# Refining an Antibody Fv Against Gp15, One Design at a Time

The target was Gp15 from Listeria; the sequence shown may be one domain of it. The binder was an antibody Fv with a heavy chain (HC) and a light chain (LC). All structures and binding outcomes here were computed, not measured, so whether any design really binds is unknown. Residues were numbered sequentially along each chain.

Target sequence: MAADEFMYDANEVQTVRDGVTLFGFGDGDMVKGSRDSNRAEAKVDAQGFGTMSKNNNSLGTVTVTISASSPCYPQLVKDAKAGKIAPLWVHHKKEFFGGTKAFIEKDPDVSYGKESGQRDFVFKILDYDHDFNS

Starting binder sequence: VH: EVQLVQSGAEVKKPGESLRISCKGSGYTSDDYLDTWVRQMPGKGLEWMGRINPNNGITNYSPSFQGHVTISADKSISTAYLQWSSLKASDTAMYYCARQDMRRWLTMEYWGQGTLVTVSS VL: DIQMTQSPSSLSASVGDRVTITCRASQSVGDYLNWYQQKPGKAPKLLIYAADDLQSGVPSRFSGSGSGTDFTLTISSLQPEDFATYYCQQNKGNKPITFGQGTKVEIK

Predicted structure:
């Protein structure tokens, strides 16, 4: 019998960019994702009749937060400059989110202080999916 | 049905070059990696490396870096494993496998294997 | 690199026996550990992924457990078709993929 995981371990989250696992995350949140649009919209016509219309826009956003000292950081900067479209998938247990057509929409803000900073790469996902493996 | 079909057995001499192939069918997704695994006679499984056929990026096991070349031709759904100069120690069974990047990168699908024999 | 060590290297068992195989990683792999079965002359077959998840089509007598560095594959009641070699494999992703050296399960 497969048992559900009752304990969260951030080391069990795997972020895969184009078949390569990213590492060297900072101390905070590593990665987050969301669909940009609602799946459906409700409307009420002039006579008070309610309808639902589906929104087929599958655009999503995944933010990946990498330490400025991460060995992965220079390659992500190169990918952003090239406009690379490639898969980005995030896994934890059976849960996954991301998509096959991901590009870096926004370069991270760059700052230098007393400590090594974090770099947020905002990926736009053209075919965003969030589901569980069976 | 997903299938991986490898090229036939090879008998070679030390110093010769060789390229073996692994052709896939039944896939409808571009979200896979082509992987090669060596099994020496009577020994266990050794991961050699993998390639993303969409962009040509490879990752090699340190034990095989510089000893083999992994390549792919996406237009015919085929991955290749190549030696420029075979050694007797390259005598082994070679498997290809495919991993779905969205399914934990597990080696769910395997080819039937290609036996390579290198002897004088 | 992450070394994977299986115990035992081989074992002899009878049909109906409960069989336990262990796998130890040199550093934590979380639950990114897979189990494969290989019969002579055949390609490996995926049995268990993510430490304890049963691959589709694999009999329920197979189960996996563990996380971090210590993992176990269990066959609750050994069947004639289960005599094979079993491999663990880590796929944490920040280090090269590695397999255990294998455990051969033989007829007693």
């Amino acid at each position: 019998m497969a048992a559900d995981e009752f304990m969260y371990d951030a080391n069990e989250v795997q972020t895969v960019r184009d078949g390569v696992t990213l590492f060297g995350f900072g101390d905070g949140d590593m990665v987050k994702g969301s669909r940009d649009s609602n799946r459906a919209e409700a409307k009420v016509d002039a006579q008070g009749f309610g309808t639902m219309s589906k929104n087929n826009n599958s655009l999503g956003t995944v933010t990946v937060t990498i330490s400025a000292s991460s060995p992965c950081y220079p390659q992500l900067v190169k990918d952003a400059k090239a406009g690379k479209i490639a898969p980005l998938w995030v896994h934890h247990k059976k849960e996954f989110f991301g998509g096959t057509k991901a590009f870096i929409e926004k370069d991270p803000d760059v700052s230098y202080g007393k400590e090594s900073g974090q770099r947020d790469f905002v990926f736009k996902i053209l075919d965003y999916d969030h589901d569980f493996n069976s | 049905e997903v299938q991986l079909v490898q090229s036939g057995a090879e008998v070679k001499k030390p110093g010769e070059s060789l390229r073996i192939s692994c052709k896939g069918s039944g896939y409808t997704s571009d979200d896979y990696l082509d992987t090669w695994v060596r099994q020496m006679p009577g020994k266990g499984l050794e991961w050699m490396g993998r390639i993303n056929p969409n962009n040509g990026i490879t990752n090699y096991s340190p034990s095989f870096q510089g000893h083999v070349t992994i390549s792919a031709d996406k237009s015919i759904s085929t991955a290749y494993l190549q030696w420029s100069s075979l050694k007797a120690s390259d005598t082994a069974m070679y498997y290809c496998a495919r991993q779905d990047m969205r399914r934990w990168l597990t080696m769910e699908y395997w080819g039937q294997g290609t036996l390579v024999t290198v002897s004088s | 690199d992450i070394q994977m060590t299986q115990s035992p290297s081989s074992l002899s068992a009878s049909v109906g026996d409960r069989v336990t195989i262990t796998c130890r990683a040199s550093q934590s792999v979380g639950d990114y550990l897979n189990w494969y079965q290989q019969k002579p002359g055949k390609a490996p077959k995926l049995l268990i992924y993510a430490a304890d998840d049963l691959q589709s089509g694999v009999p329920s007598r197979f189960s996996g457990s563990g996380s971090g560095t210590d993992f176990t594959l269990t066959i609750s009641s050994l069947q004639p078709e289960d005599f094979a070699t079993y491999y663990c494999q880590q796929n944490k992703g920040n280090k090269p993929i590695t397999f255990g050296q294998g455990t051969k399960v033989e007829i007693k």

In its predicted pose, the starting binder used both chains. On the heavy chain, D31 hydrogen-bonded to target W89, while R50, N52 and N55 made polar contacts with target D18 and G19. In the third heavy loop, M101 sat on target D18, G19 and P87, R102 on W89 and F96, W104 on H92 and K93, and L105 on V16. On the light chain, Y32 lay against target E12 and Q14, D31 and D53 paired with the lysines K93 and K94, and N94 touched F23.

Each design below was compared with the parent, the best design so far. A design became the new parent only if it was predicted to bind better.

## 1. HC W104R, HC L105K and LC N91D

The annotation for HC W104R, HC L105K and LC N91D together was affinity-reducing, as a prediction, so the parent stayed. In the parent, HC W104 covered target H92 and K93 and HC L105 rested on V16, while LC N91 hydrogen-bonded through its backbone to Q14. No reliable pose emerged for the mutated residues, so their new contacts could not be read. One inference is that added positive charge suited neither the lysine-bearing surface nor nonpolar V16, but the three mutations were not separated.

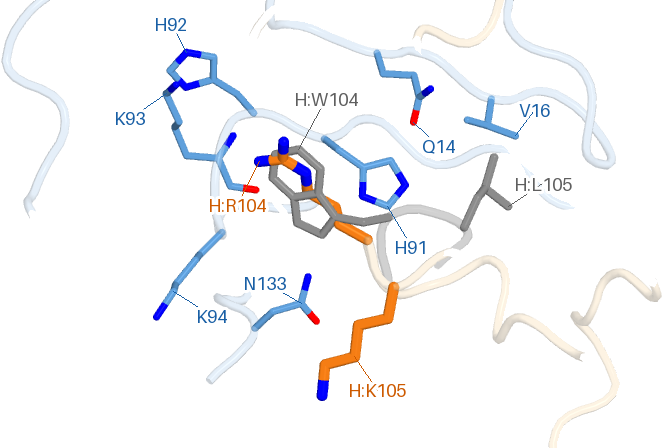
HC W104R and L105K laid onto the earlier design's pose, near target V16, H92 and K93, with the old side chains gray, the new ones orange and target residues blue. Dashes in these pictures mark polar contacts in a single prediction; the text counts only contacts that most of the models share.

## 2. LC Y32F, LC G93I and LC K95P

Scoring LC Y32F, LC G93I and LC K95P suggested far better predicted binding to the target, and this design became the parent. LC Y32 had hydrogen-bonded to the backbone of target E12 and Q14; F32 gave that up but packed against E12, V13, Q14 and H91. LC I93 now covered F23, where G93 had made little contact, and P95 reached V20, where K95 had held nothing steadily. The gain plausibly came from added nonpolar contact, though no single mutation could be credited.

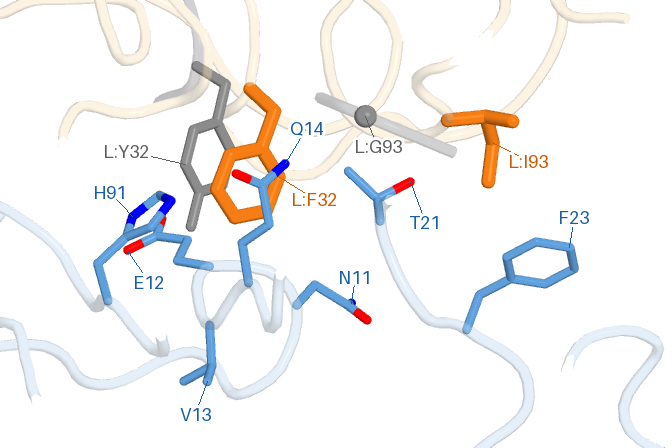
LC Y32F and G93I beside target E12, V13, Q14, F23 and H91.

## 3. HC R103K and LC P95N

With HC R103K and LC P95N introduced into the binder, binding to the target was predicted to weaken greatly. The parent was kept. HC R103 had only grazed target N133 and S134, whereas LC P95 had rested on V20. Neither replacement was placed with confidence. Asparagine is more polar than proline and may have suited V20 less well, but the mutations came as a pair and the size of the loss remained unexplained.

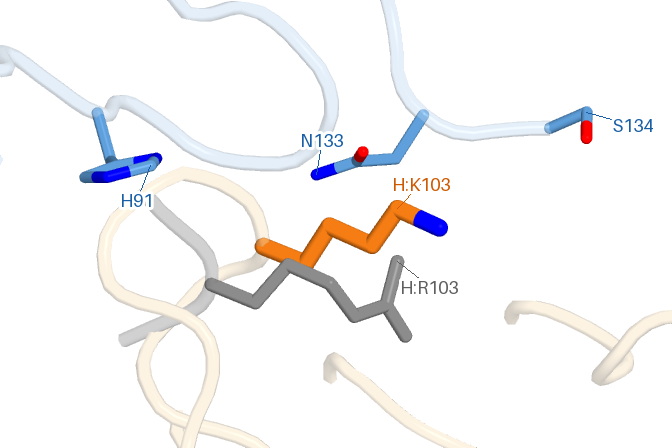
HC R103K near target H91, N133 and S134.

## 4. HC M101Q, LC G30N and LC N94D

Introduced into the binder, HC M101Q, LC G30N and LC N94D gave a predicted affinity that was severely compromised, and the parent did not change. HC M101 had packed on target D18, G19 and P87; Q101 kept G19 and P87 and added a side-chain hydrogen bond to the backbone of G19. LC N30 gained contact with N11. LC N94, however, had held T21 through backbone hydrogen bonds, and D94 lost them. The salt bridge from LC D31 to K93 also disappeared. Lost anchoring at T21 may have contributed, but the three mutations were inseparable.

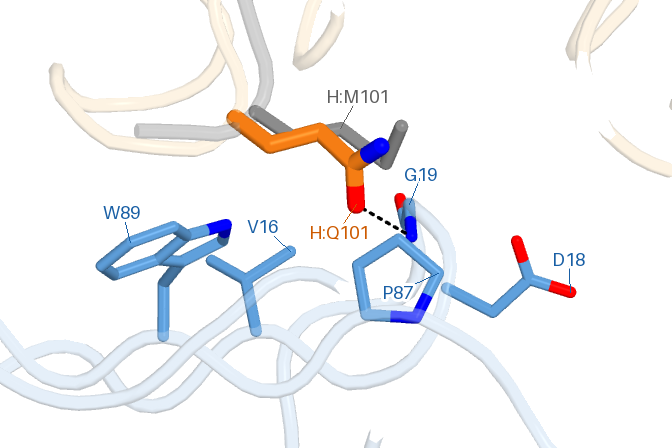
HC M101Q near target D18, G19 and P87.

## 5. HC D30V and LC K92Y

The sequence containing HC D30V and LC K92Y was predicted to bind the target more loosely, so it was not carried forward. HC D30 had no steady partner, and V30 only brushed target T100. LC K92 had hydrogen-bonded to T21 through its backbone; Y92 packed on F23 instead. Elsewhere, HC W104 left K94 and N133, and LC D31 lost its salt bridge with K93. The new aromatic contact apparently did not repay these losses, though the pair left the cause open.

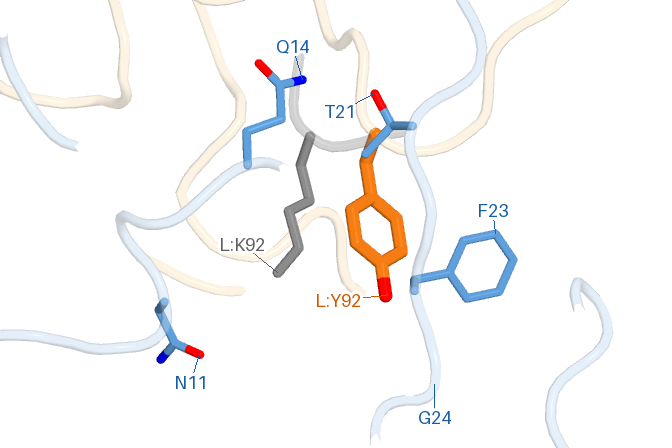
LC K92Y near target T21 and F23.

## 6. LC F32L and LC K92S

The annotation for LC F32L with LC K92S was strongly affinity-reducing, again a prediction, and the parent remained in place. LC F32 had packed across target E12, V13, Q14 and H91, while LC K92 had held T21 with its backbone. The model gave no trustworthy position for either new residue. Leucine is nonpolar like phenylalanine but lacks the flat aromatic ring, which may have mattered here. The accompanying serine prevented a firm conclusion.

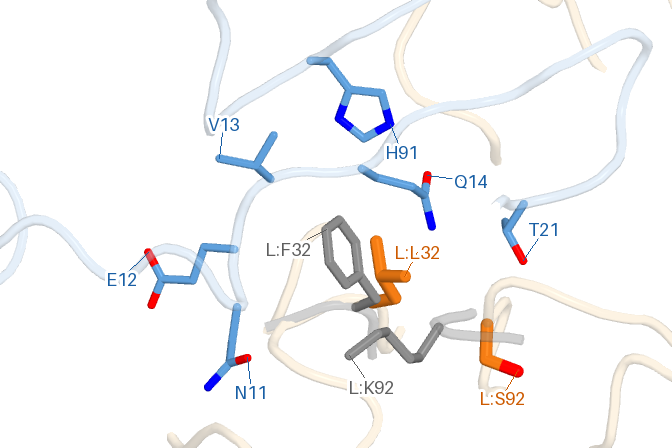
LC F32L and K92S laid onto the earlier design's pose, near target E12, V13, Q14, T21 and H91.

## 7. LC K92S and LC N94K

Scoring LC K92S and LC N94K suggested far poorer predicted binding to the target. The parent stayed as it was. Both original residues had contacted target T21 through backbone hydrogen bonds. Neither S92 nor K94 had a dependable predicted placement, so it was unclear whether those bonds survived. Changing two neighboring anchors at once may have disturbed the loop, but the contacts could not confirm this or divide the blame.

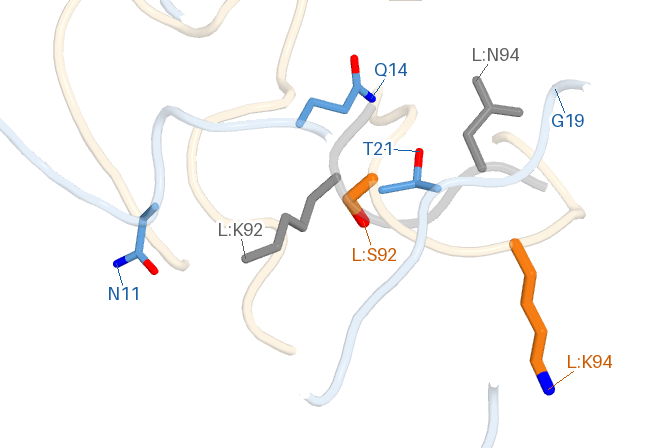
LC K92S and N94K near target N11, Q14, G19 and T21.

## 8. LC D31S and LC F32D

With LC D31S and LC F32D introduced into the binder, binding to the target was predicted to weaken, and the parent was retained. LC D31 had formed a salt bridge with target K93 despite lying close to the like-charged E12; S31 kept only the contact with E12. LC F32 had spread over E12, V13, Q14 and H91, whereas D32 made one hydrogen bond to Q14. A likely reason is that a small charged side chain could not replace the broad aromatic contact, although losing the salt bridge may also have counted.

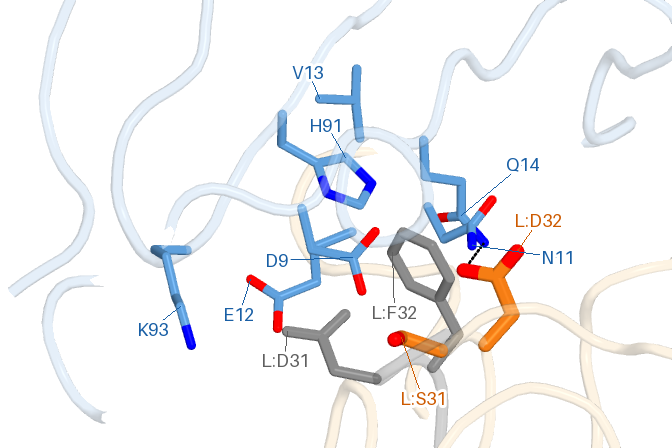
LC D31S and F32D near target E12, V13, Q14, H91 and K93.

## 9. HC R103E, LC G30H and LC Y49N

Introduced into the binder, HC R103E, LC G30H and LC Y49N gave a predicted affinity that was compromised. This design was set aside. HC E103 touched target N133 as lightly as R103 had. LC H30 gained packing on N11, while LC N49 lost the slight contact Y49 had made with K94. Elsewhere, HC W104 no longer packed on N133, nor LC F32 on V13. These modest shifts did not clearly explain the result or identify a responsible mutation.

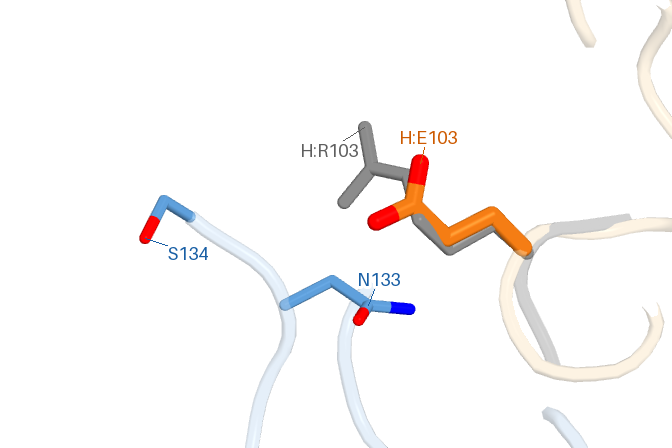
HC R103E near target N133 and S134.

## 10. HC W104G and LC D53V

The sequence containing HC W104G and LC D53V was predicted to bind the target more tightly, and it became the new parent. HC W104 had touched target H91, K93, K94 and N133 and hydrogen-bonded to H91 and to the backbone of K93; G104 retained only faint contacts. LC V53, by contrast, packed on K93 and K94, where D53 had made little contact. HC D31 also reached P87, and the backbone of LC A50 hydrogen-bonded to K93. The new contacts may have offset the lost tryptophan, but they did not show why removing it should help.

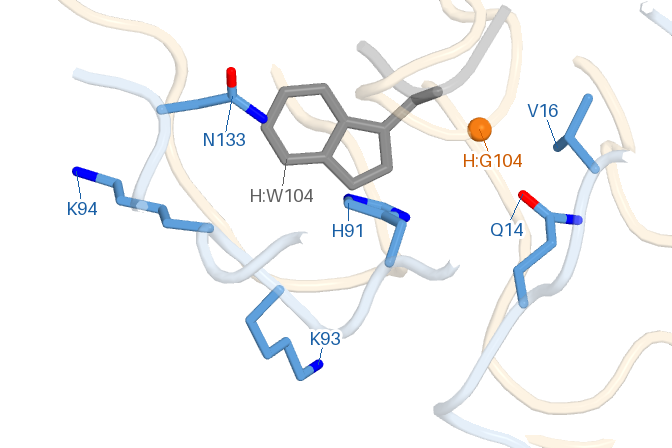
HC W104G near target H91, K93, K94 and N133.

## 11. HC L105I and LC V53W

The annotation for HC L105I and LC V53W was affinity-reducing, by prediction, leaving the parent in place. HC L105 had packed on target V16 and G19; I105 kept only V16. LC V53 had covered K93 and K94, but the larger W53 touched only K94. HC R50 moved its hydrogen bond from the backbone of G19 to that of D18, and HC L33 lost G19. The different side-chain shapes may have fitted less well, with neither mutation isolated.

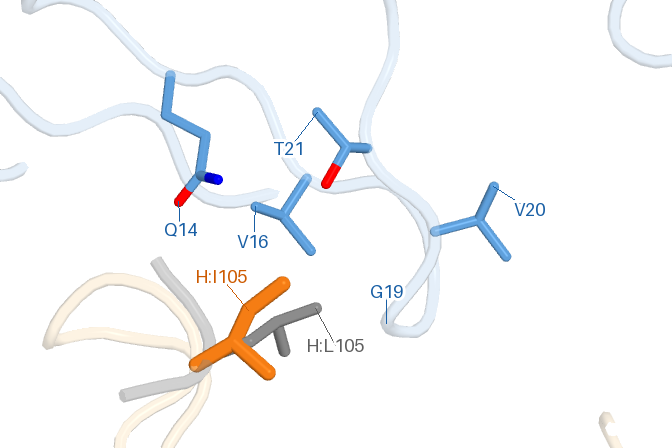
HC L105I near target V16 and G19.

## 12. HC D30V and HC R103M

Scoring HC D30V and HC R103M suggested better predicted binding to the target, so this design became the parent. HC V30 again only brushed target T100, and M103 packed on N133 just as R103 had. Nearby, HC M101 gained contact with V16 and LC A50 with K93, while LC F32 lost N11. Both mutations removed charges that had no charged partner in the predicted interface, which may have helped. HC D30V had appeared earlier in a weaker design, so its own effect remained uncertain.

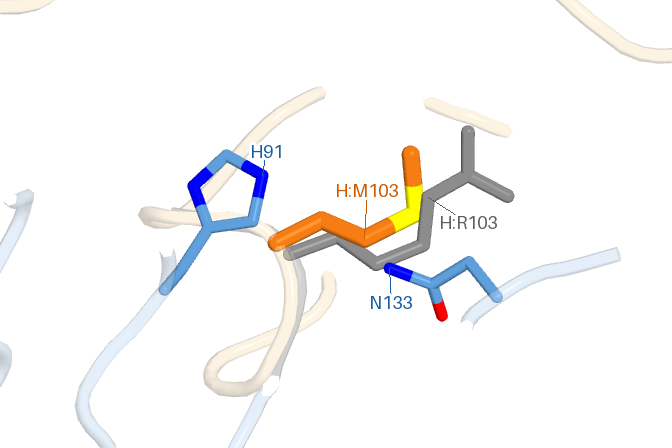
HC R103M near target H91 and N133.

## 13. HC R50K and LC D52N

With HC R50K and LC D52N introduced into the binder, binding to the target was predicted to stay about the same, and the parent was kept. HC K50 preserved the side-chain hydrogen bond to the backbone of target G19. LC D52 had formed a salt bridge with K93, which N52 replaced with a hydrogen bond. The similar polar contacts plausibly account for the small net effect.

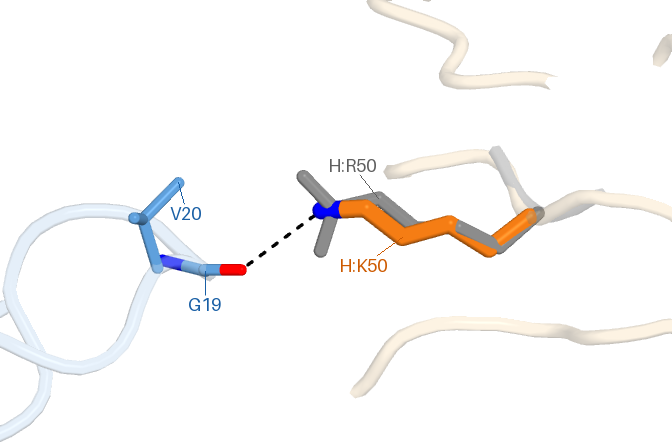
HC R50K near target G19 and V20.

## 14. HC M101Q and LC V53I

Introduced into the binder, HC M101Q and LC V53I gave a predicted affinity that was compromised, so the parent was unchanged. HC M101 had packed on target V16, G19 and P87; Q101 kept P87 and hydrogen-bonded to the backbone of G19, but lost V16. LC I53 held K93 without K94. HC D31 also lost its hydrogen bond to T100, and LC Y49 its packing on H91. Polar glutamine probably suited this partly nonpolar patch less well than methionine, though V53I may have contributed.

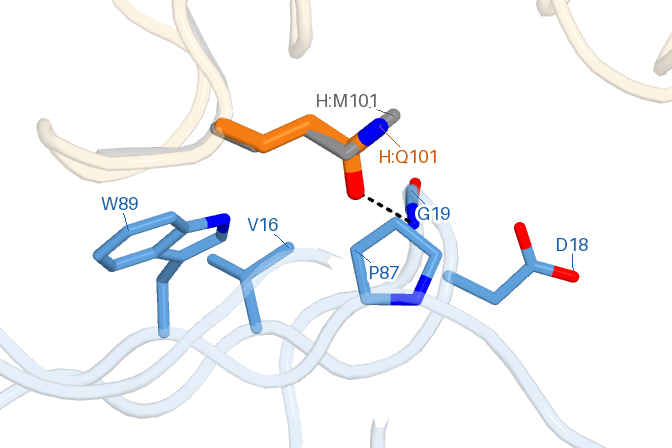
HC M101Q near target V16, G19 and P87.

## 15. LC Y49D and LC N94K

The sequence containing LC Y49D and LC N94K was predicted to bind the target more loosely, and it was not adopted. LC Y49 had packed on target H91, which D49 hardly reached. LC N94 had held T21 with backbone hydrogen bonds, while K94 kept no steady contact. HC M103 picked up H91 and K94, but HC R50 lost its bond to G19. Losing the T21 anchor may have weighed most, although the paired mutations left this unproven.

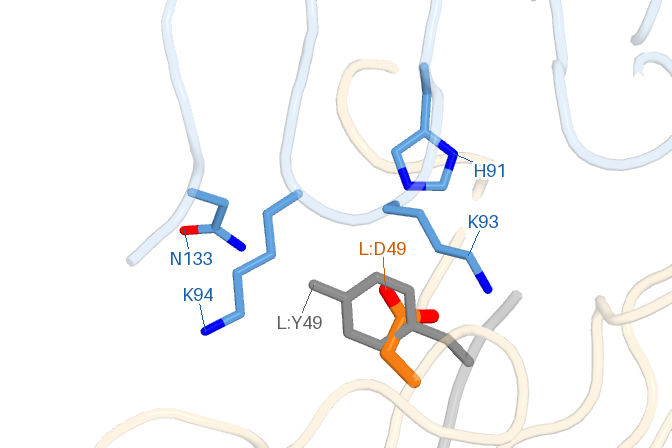
LC Y49D near target H91, K93 and K94.

## The final design

The twelfth design, with HC D30V and HC R103M, remained the overall best. It was predicted to bind far better than the starting binder.

Final binder sequence: VH: EVQLVQSGAEVKKPGESLRISCKGSGYTSVDYLDTWVRQMPGKGLEWMGRINPNNGITNYSPSFQGHVTISADKSISTAYLQWSSLKASDTAMYYCARQDMRMGLTMEYWGQGTLVTVSS VL: DIQMTQSPSSLSASVGDRVTITCRASQSVGDFLNWYQQKPGKAPKLLIYAADVLQSGVPSRFSGSGSGTDFTLTISSLQPEDFATYYCQQNKINPPITFGQGTKVEIK

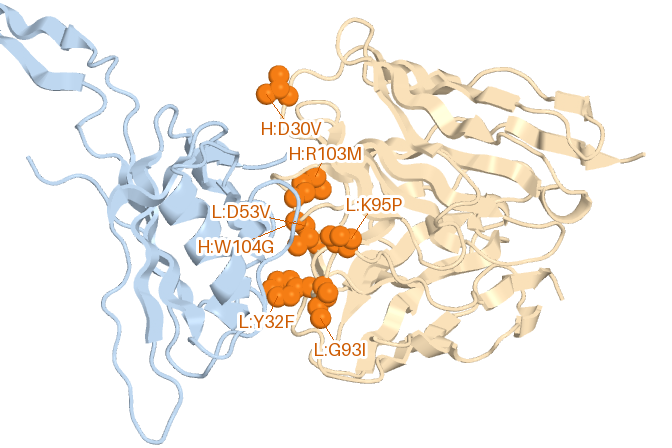
The whole final complex, with the target pale blue, the binder pale orange and the side chains that differ from the start shown as orange spheres.

## What this target wants from a binder

The predictions favored an aromatic side chain at LC 32, against target E12, V13 and Q14; phenylalanine was in the best design, while leucine and aspartate appeared only in weaker ones. They also favored nonpolar residues at LC 93 and 95, facing F23 and V20, and a compact one, valine, at LC 53 over K93 and K94.

On the heavy chain, methionine at 101 and leucine at 105 served the patch around V16, G19 and P87. Glutamine at 101 appeared in two weaker designs, each time with other mutations. At HC 50, either arginine or lysine seemed able to hold the backbone of G19, and LC 52 could apparently be aspartate or asparagine facing K93.

LC K92 and N94 were best left alone: every design that changed either was predicted to be weaker, often with lost contact to T21. The predictions also advised against placing charge at LC 32 or adding positive charge at HC 104 and 105. Glycine at HC 104 was tolerated in the best design, a reminder that more contact does not always mean better predicted binding. Because mutations were always made in groups, these remain leads to test one at a time.